# Mutating a nanobody against 5-carboxymethyl-2-hydroxymuconate isomerase

The target is 5-carboxymethyl-2-hydroxymuconate isomerase from Chitinimonas.

Target sequence: MPHITLEYSDNLPDQPDFRALFAELHQALVSLGDVQVNDIKSRAIKLTDWYAGDGNPRHAFVHLKLYFINRRTDEFKRRALAVMQPIVAAHYATSLNERDCQLCFELVDIQGDYYAKIVSN

Starting nanobody, numbered sequentially along the chain: EVQLLESGGGEVQPGGSLRLSCAASGFTLSDYWMSWYRQAPGKQREWVSIILEKGFTIYAESVKGRFTISRDNAKNTLYLQMSSLRAEDTAVYYCARYGEGRDLIYESYYDYWGQGTLVTVKP

Modelled complex:
């Protein structure tokens, strides 16, 4: 923990280097304090079956969900949301210019008592 | 009393370089997130870059690779090193201290602002 899930509609003209994008996001989260880089796992999911708003083909979206164990302050959560936005926006600059594109960011609290991890030796 | 004072603006040729400074007083600069903004004539103020208290930096796409934000904690001073300057970089540049919010760009999340320093990139 933390986890990042980035879902995106398949009509975006940008083809992000997801390794570069996630590396930047991981460093930004580490910079907030009390986050270890090796605990963060990120994945991108291309959506092929989706519908946005009124169905206009120019509608496009990216939805980033950031999962944290629910023991962080509200200030930490707001700052985590804040630092990710310009990083993702830079990787989708063409999409923001050429589509009716929305980048959506959500922090999801996980109850610590219902999260488990096994770490290799 | 918290104060921010920008300096280092001036005229420069296209492709040139310039370093802006923002002297902070009344607080320790490295305890805060600090941003540069700019405002071109007739336009809205535009977020440029931020440095976080632990030194991580983030840039607007329009300046990424050309501008570098930094600070000198001993001098309590924020810097913006600008290179490969273009006509669209002509603006008044402001430094601002981040207070609290859920994005880096909304101006009301910044609690203190400098008065600005003018950068003009000649045609």
């Amino acid at each position: 923990m933390p986890h990042i899930t980035l879902e995106y509609s398949d009509n975006l003209p940008d083809q992000p280097d997801f390794r570069a994008l996630f590396a930047e996001l991981h460093q930004a989260l580490v910079s907030l304090g009390d986050v270890q880089v090796n605990d963060i796992k990120s994945r991108a999911i291309k959506l092929t079956d989706w519908y946005a708003g009124d169905g206009n083909p120019r509608h496009a979206f990216v939805h980033l969900k950031l999962y944290f164990i629910n023991r962080r302050t509200d200030e930490f959560k707001r700052r985590a949301l804040a630092v990710m936005q310009p990083i993702v926006a830079a990787h989708y600059a063409t999409s923001l210019n050429e589509r009716d594109c929305q980048l959506c960011f959500e922090l999801v609290d996980i109850q610590g008592d219902y999260y488990a991890k096994i770490v290799s030796n | 009393e918290v104060q921010l004072l920008e300096s280092g603006g001036g005229e420069v040729q296209p492709g040139g370089s310039l370093r802006l400074s923002c002297a902070a007083s009344g607080f320790t600069l490295s305890d805060y997130w600090m941003s540069w903004y700019r405002q071109a004539p007739g336009k809205q103020r535009e977020w440029v870059s931020i440095i976080l208290e632990k030194g991580f930096t983030i840039y607007a796409e329009s300046v990424k690779g050309r501008f570098t934000i930094s600070r000198d904690n001993a001098k309590n001073t924020l810097y913006l090193q600008m290179s490969s300057l273009r006509a669209e970089d002509t603006a008044v540049y402001y430094c601002a201290r981040y207070g609290e919010g859920r994005d880096l760009i909304y101006e009301s999340y910044y609690d203190y602002w400098g008065q600005g320093t003018l950068v003009t990139v000649k045609p």

All structures and binding effects described here come from computation, not measurement.

## Trp33 to Tyr

Trp33 to Tyr is predicted to strongly disfavor complex formation. In the starting design, this CDR1 tryptophan lies against Leu32, Arg79 and Val83 of the target. With tyrosine, the nanobody has no reliable placement. The smaller, more polar ring probably cannot cover the surface that the indole spans. The starting design remains the incumbent, the best design so far and the parent of the next variant.

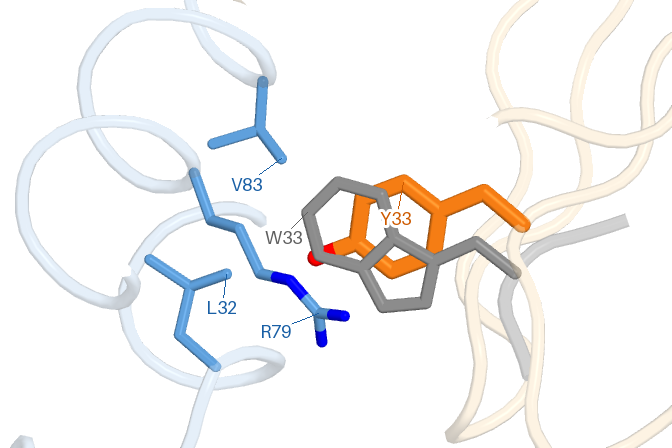
Trp33 to Tyr beside target Leu32, Arg79 and Val83, with the old side chain gray, the new one orange and target residues blue. Here and below, any dashes link polar atoms that lie close in one sampled model; only those that persist from model to model count as bonds in the text.

## Ile58 to Thr

Consider Ile58 to Thr, which severely hurts predicted binding. The CDR2 isoleucine rests on a nonpolar patch formed by target Val83, Pro86 and Ile87, whereas the threonine variant yields no convincing complex. Threonine keeps the branched shape but is shorter and carries a hydroxyl, which suggests that the patch needs a fully hydrocarbon partner. Ile58 stays.

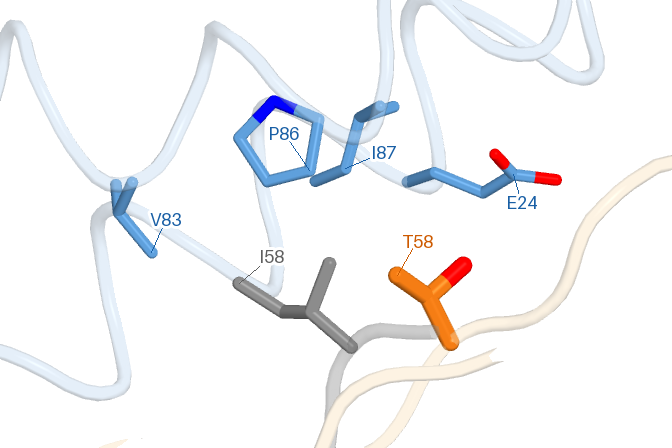
Ile58 to Thr, with target Glu24, Val83, Pro86 and Ile87.

## Tyr98 to Pro

When Tyr98 is changed to Pro, modelled binding drops sharply. This CDR3 tyrosine only grazes target Ala82, yet its replacement leaves the binding geometry uncertain. So slight a contact hardly explains the result. Proline restricts the backbone and removes an amide hydrogen, so it may distort the base of the loop. Tyr98 is retained.

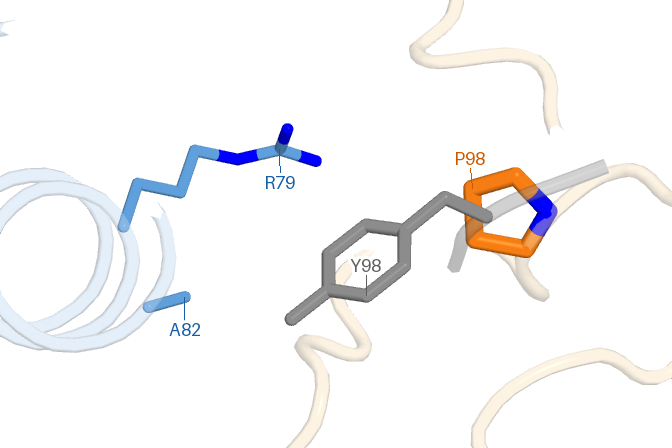
Tyr98 to Pro, superimposed on the earlier design's pose, with target Arg79 and Ala82.

## Leu104 to Met

The Leu104 to Met mutant is classed as affinity-reducing in the prediction. The CDR3 leucine touches target Ala82, Val83 and Pro86, and methionine gives up Ala82. Elsewhere, nanobody Trp33 picks up target Ala82 and nanobody Asp103 meets target Gln85, but nanobody Ile58 loses target Val83. The longer, flexible side chain may unsettle the neighboring packing. The incumbent stands.

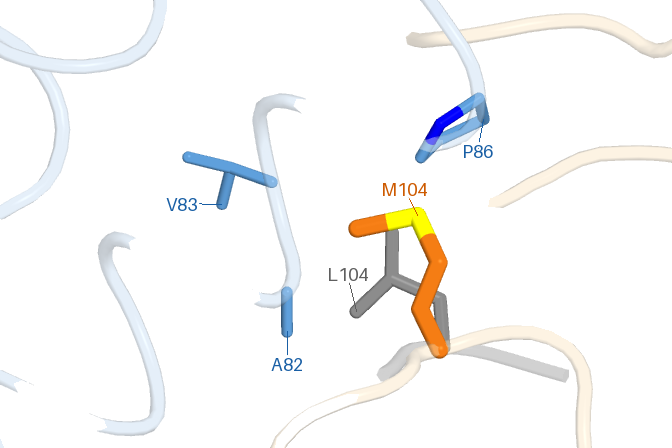
Leu104 to Met, with target Ala82, Val83 and Pro86.

## Lys54 to Ser

In the Lys54 to Ser variant, predicted recognition of the target is better. The CDR2 lysine merely brushes target Ser31 and Gly33, while serine settles against Ser31. A short polar group plausibly fits here without the cost of confining a long, charged chain. This variant becomes the incumbent, and Ser54 is carried forward.

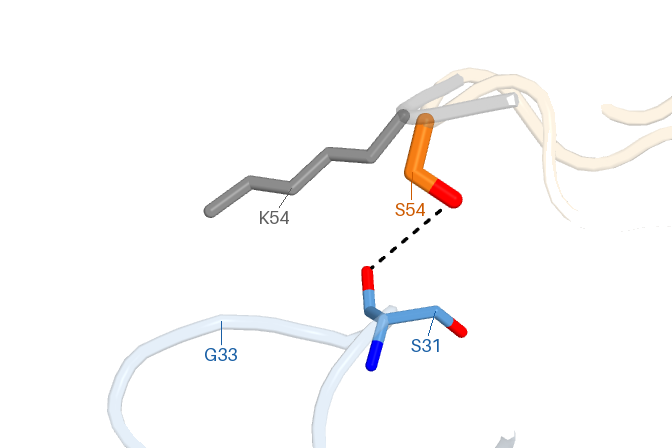
Lys54 to Ser, with target Ser31 and Gly33.

## Ser54 to Glu and Ile58 to Asp

Ser54 to Glu with Ile58 to Asp appears highly detrimental to predicted binding. In the incumbent, Ser54 meets target Ser31 and Ile58 covers target Val83, Pro86 and Ile87. The variant cannot be placed with confidence. Burying aspartate on a nonpolar patch should be costly, although the effects of the two mutations cannot be separated. Neither is kept.

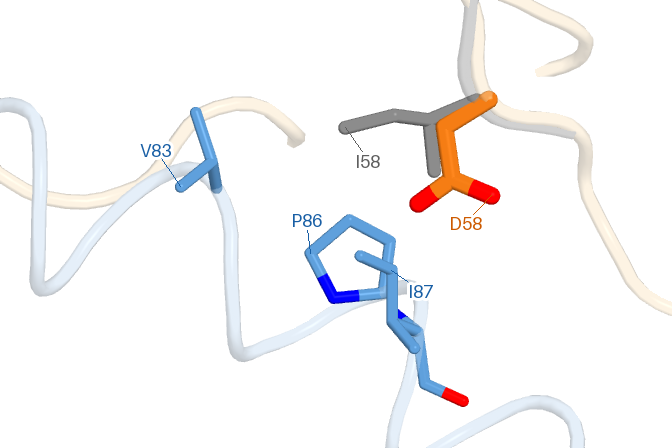
Ile58 to Asp, superimposed on the earlier design's pose, with target Val83, Pro86 and Ile87.

## Ser54 to Asp and Asp103 to Lys

Ser54 to Asp with Asp103 to Lys is expected to strongly disfavor complex formation. The first mutation puts a charge where serine touches target Ser31. The second reverses a CDR3 charge at the fringe of target Ala82 and Gln85. No dependable complex emerges, and either change could be responsible. The incumbent is unchanged.

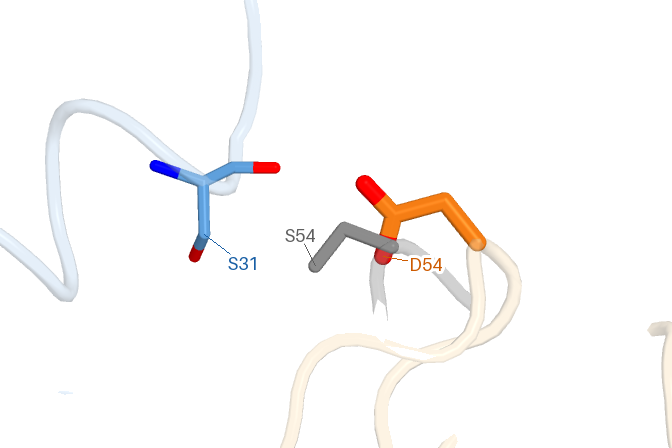
Ser54 to Asp, with target Ser31.

## Ser54 to Leu

Now take Ser54 to Leu, which greatly hurts modelled binding. Serine sits against target Ser31, but with leucine the nanobody finds no well-defined position. Size alone is an incomplete explanation, since the longer lysine is accommodated in the starting design. Branched, nonpolar bulk may be what this site tolerates poorly. Ser54 stays.

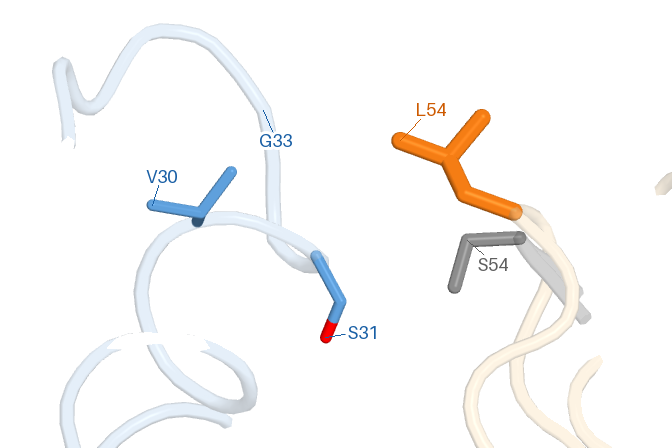
Ser54 to Leu, with target Val30, Ser31 and Gly33.

## Ile105 to Gln

When Ile105 is changed to Gln, modelled binding rises. The CDR3 isoleucine makes no persistent contact with the target, and glutamine only skims target Pro86, so the contacts do little to explain the gain. A polar amide may better suit a position that could face solvent. The variant becomes the incumbent, carrying both Ser54 and Gln105.

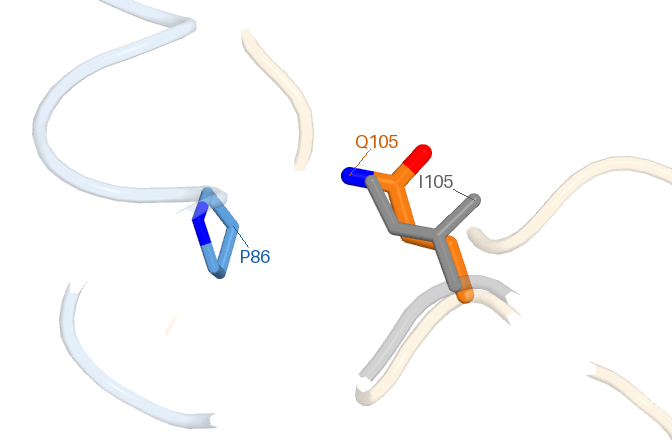
Ile105 to Gln, with target Pro86.

## Trp33 to Tyr and Phe56 to Tyr

The mutant combining Trp33 to Tyr and Phe56 to Tyr is predicted to be strongly affinity-reducing. Trp33 normally covers target Leu32, Arg79 and Val83, while Phe56 in CDR2 lies along target Gln27, Ala28 and Ser31. With both tyrosines, the bound arrangement is unresolved. Trp33 to Tyr is already very damaging alone, so this variant says little about an added hydroxyl at position 56. Both mutations are discarded.

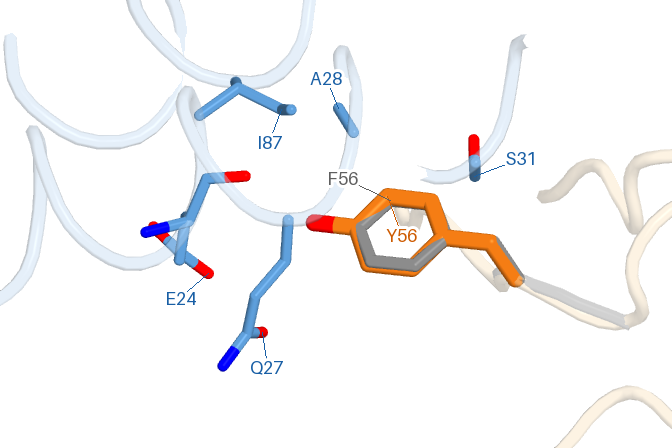
Phe56 to Tyr, superimposed on the earlier design's pose, with target residues including Gln27, Ala28 and Ser31.

## Phe56 to Arg and Leu104 to Ile

In the variant with Phe56 to Arg and Leu104 to Ile, computed recognition of the target is far poorer. The incumbent's Phe56 contacts target Gln27, Ala28 and Ser31, and its Leu104 contacts target Ala82 and Pro86. The variant has no trustworthy binding mode. Exchanging a flat nonpolar ring for a flexible cation is a plausible cause, but the shifted branch at position 104 may contribute. Neither mutation is carried forward.

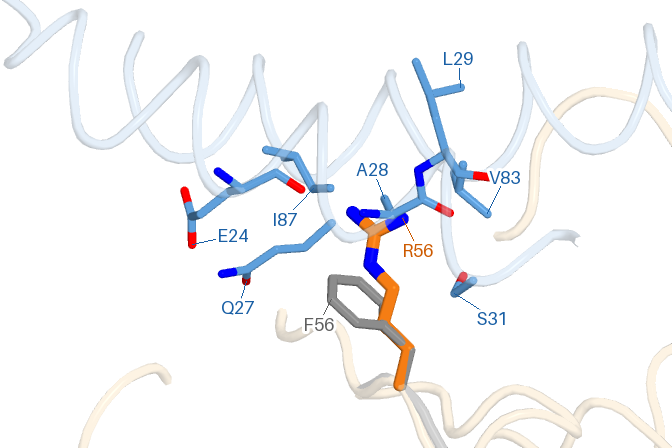
Phe56 to Arg, superimposed on the earlier design's pose, with target residues including Glu24, Gln27, Ala28 and Ser31.

## Phe56 to Ile

Phe56 to Ile appears highly detrimental to computed binding. The phenyl ring lies on the target helix at Gln27, Ala28 and Ser31, and with isoleucine the complex is no longer well defined. Both residues are hydrophobic, so shape probably matters: the small alanine and serine may leave a shallow surface that a ring covers better than a branched chain. Phe56 is retained.

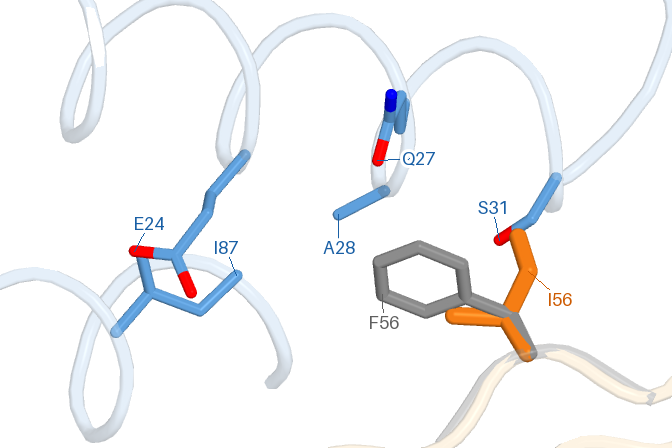
Phe56 to Ile, superimposed on the earlier design's pose, with target residues including Gln27, Ala28 and Ser31.

## Ile58 to Tyr and Gly101 to Met

Ile58 to Tyr with Gly101 to Met is predicted to strongly disfavor complex formation. Ile58 fits against target Val83, Pro86 and Ile87, while Gly101 in CDR3 lightly touches target Arg78, Arg79 and Ala82. Enlarging both leaves no credible bound structure. Either side chain could crowd the interface, and losing glycine may also restrict the loop. The incumbent stands.

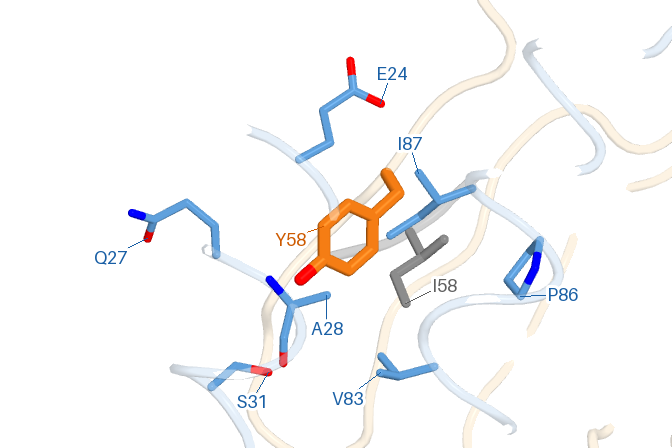
Ile58 to Tyr, with target residues including Val83, Pro86 and Ile87.

## Arg102 to Leu

Consider Arg102 to Leu, which scarcely changes predicted binding. The CDR3 arginine leans on target Arg78, and its backbone forms hydrogen bonds with the backbone of target Ala82 and with target Gln85. Leucine keeps the Arg78 and Gln85 interactions and adds contact with target Leu81, but loses the bond to Ala82. A close approach of like charges, between nanobody Glu100 and target Glu75, also disappears. These gains and losses may cancel, and the incumbent keeps Arg102.

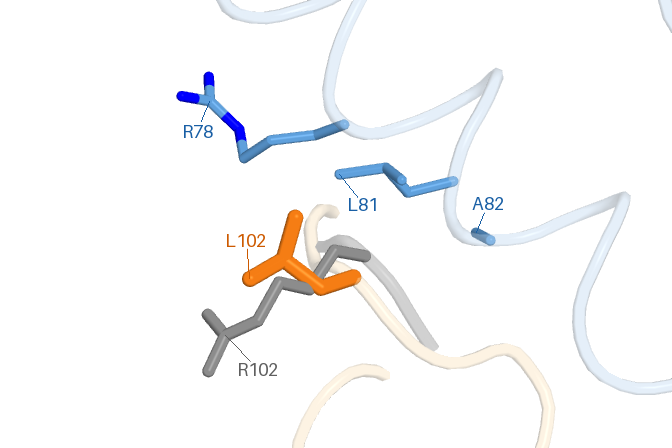
Arg102 to Leu, with target Arg78, Leu81 and Ala82.

## Arg102 to Lys and Leu104 to Val

With Arg102 to Lys and Leu104 to Val together, modelled binding rises. Lysine preserves the contact with target Arg78 and the backbone hydrogen bonds to target Ala82 and Gln85. Valine, like leucine, touches target Ala82 and Pro86.

The new contacts lie next door, where nanobody Asp103 now rests against target Gln85 and nanobody Gln105 against target Pro86. The smaller side chains may let CDR3 sit more closely, although neither mutation can be credited alone. Both join Ser54 and Gln105 in the new incumbent.

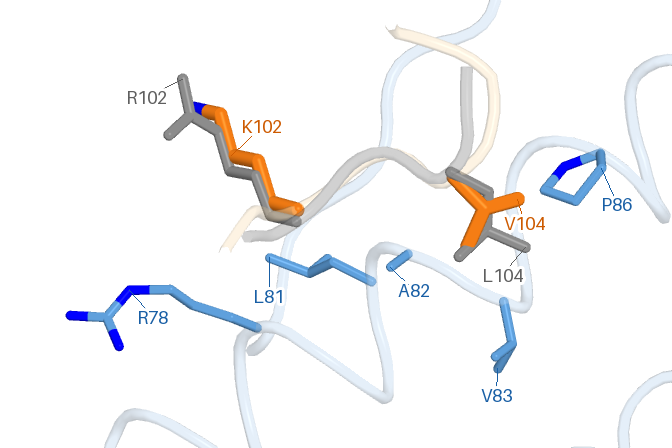
Arg102 to Lys and Leu104 to Val, with target Arg78, Leu81, Ala82, Val83 and Pro86.

## Ser54 to Gln and Lys102 to Trp

The mutant with Ser54 to Gln and Lys102 to Trp is classed as strongly affinity-reducing in the prediction. Glutamine still meets target Ser31. Tryptophan keeps the interactions with target Arg78 and Gln85 and reaches target Leu81, but loses the backbone bond to target Ala82. Leucine at position 102 shows the same pattern without a penalty, so these contacts do not account for the decline. Added bulk at either position may be responsible. Neither mutation is kept.

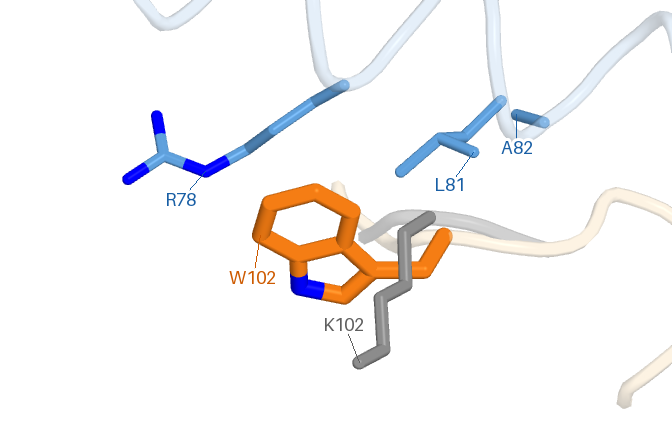
Lys102 to Trp, with target Arg78, Leu81 and Ala82.

## Lys102 to Thr

In the Lys102 to Thr variant, predicted recognition of the target is essentially intact. Threonine retains the contact with target Arg78 and the backbone bonds to target Ala82 and Gln85, and it also touches target Leu81. Position 102 therefore seems to need neither a long side chain nor a positive charge. Without a clear gain, the incumbent keeps Lys102.

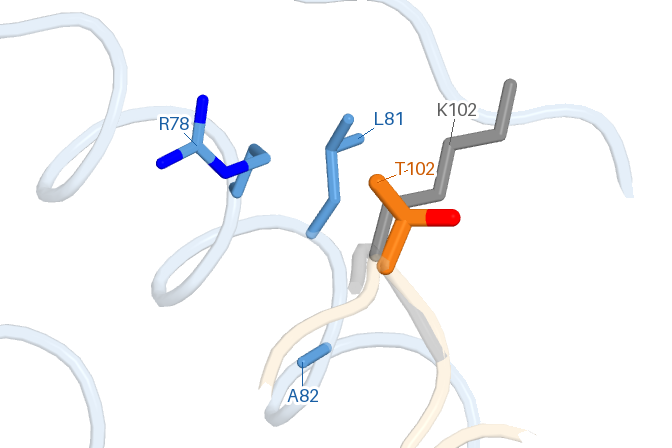
Lys102 to Thr, with target Arg78, Leu81 and Ala82.

## Lys54 to Ser, Arg102 to Lys, Leu104 to Val and Ile105 to Gln together

The best design of the series carries these four mutations. It is predicted to bind far better than the starting nanobody, and its interface is modelled with confidence.

Final sequence: EVQLLESGGGEVQPGGSLRLSCAASGFTLSDYWMSWYRQAPGKQREWVSIILESGFTIYAESVKGRFTISRDNAKNTLYLQMSSLRAEDTAVYYCARYGEGKDVQYESYYDYWGQGTLVTVKP

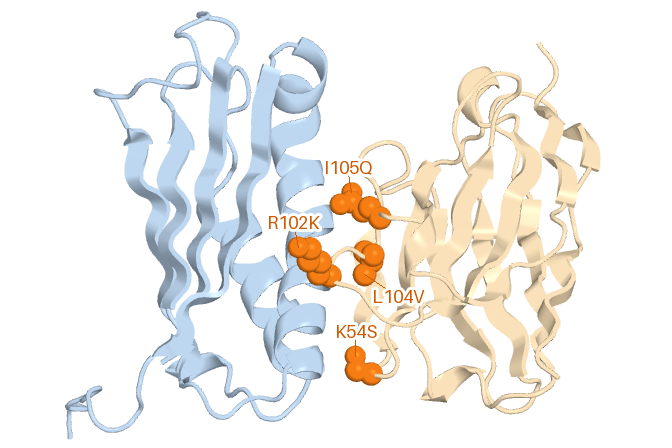
The whole final complex, with the target pale blue, the nanobody pale orange and side chains that differ from the start as orange spheres.

## What this target wants from a binder

The predictions favor a closely fitted nonpolar core on the target's helices. It has a broad indole at nanobody position 33 over target Leu32, Arg79 and Val83, a phenyl ring at 56 over target Gln27, Ala28 and Ser31, and isoleucine at 58 over target Val83, Pro86 and Ile87.

Nanobody Trp47, Leu52 and Glu61 extend the packing. Salt bridges join nanobody Glu53, Lys64 and Glu100 to target Arg79, Glu24 and Arg78, respectively. None of these supporting positions is varied, so their importance is untested.

Around the core, the predictions favor a small polar serine at nanobody position 54, glutamine at 105, and compact valine at 104 paired with lysine at 102. Position 102 makes its hydrogen bonds through the backbone and accepts several kinds of side chain.

The predictions argue against tyrosine at 33, leucine at 54, isoleucine at 56, threonine at 58, proline at 98 and methionine at 104. Acidic residues at 54 or 58, arginine at 56, and bulkier residues at 58, 101 or 102 also warrant caution, though that evidence comes only from paired mutations.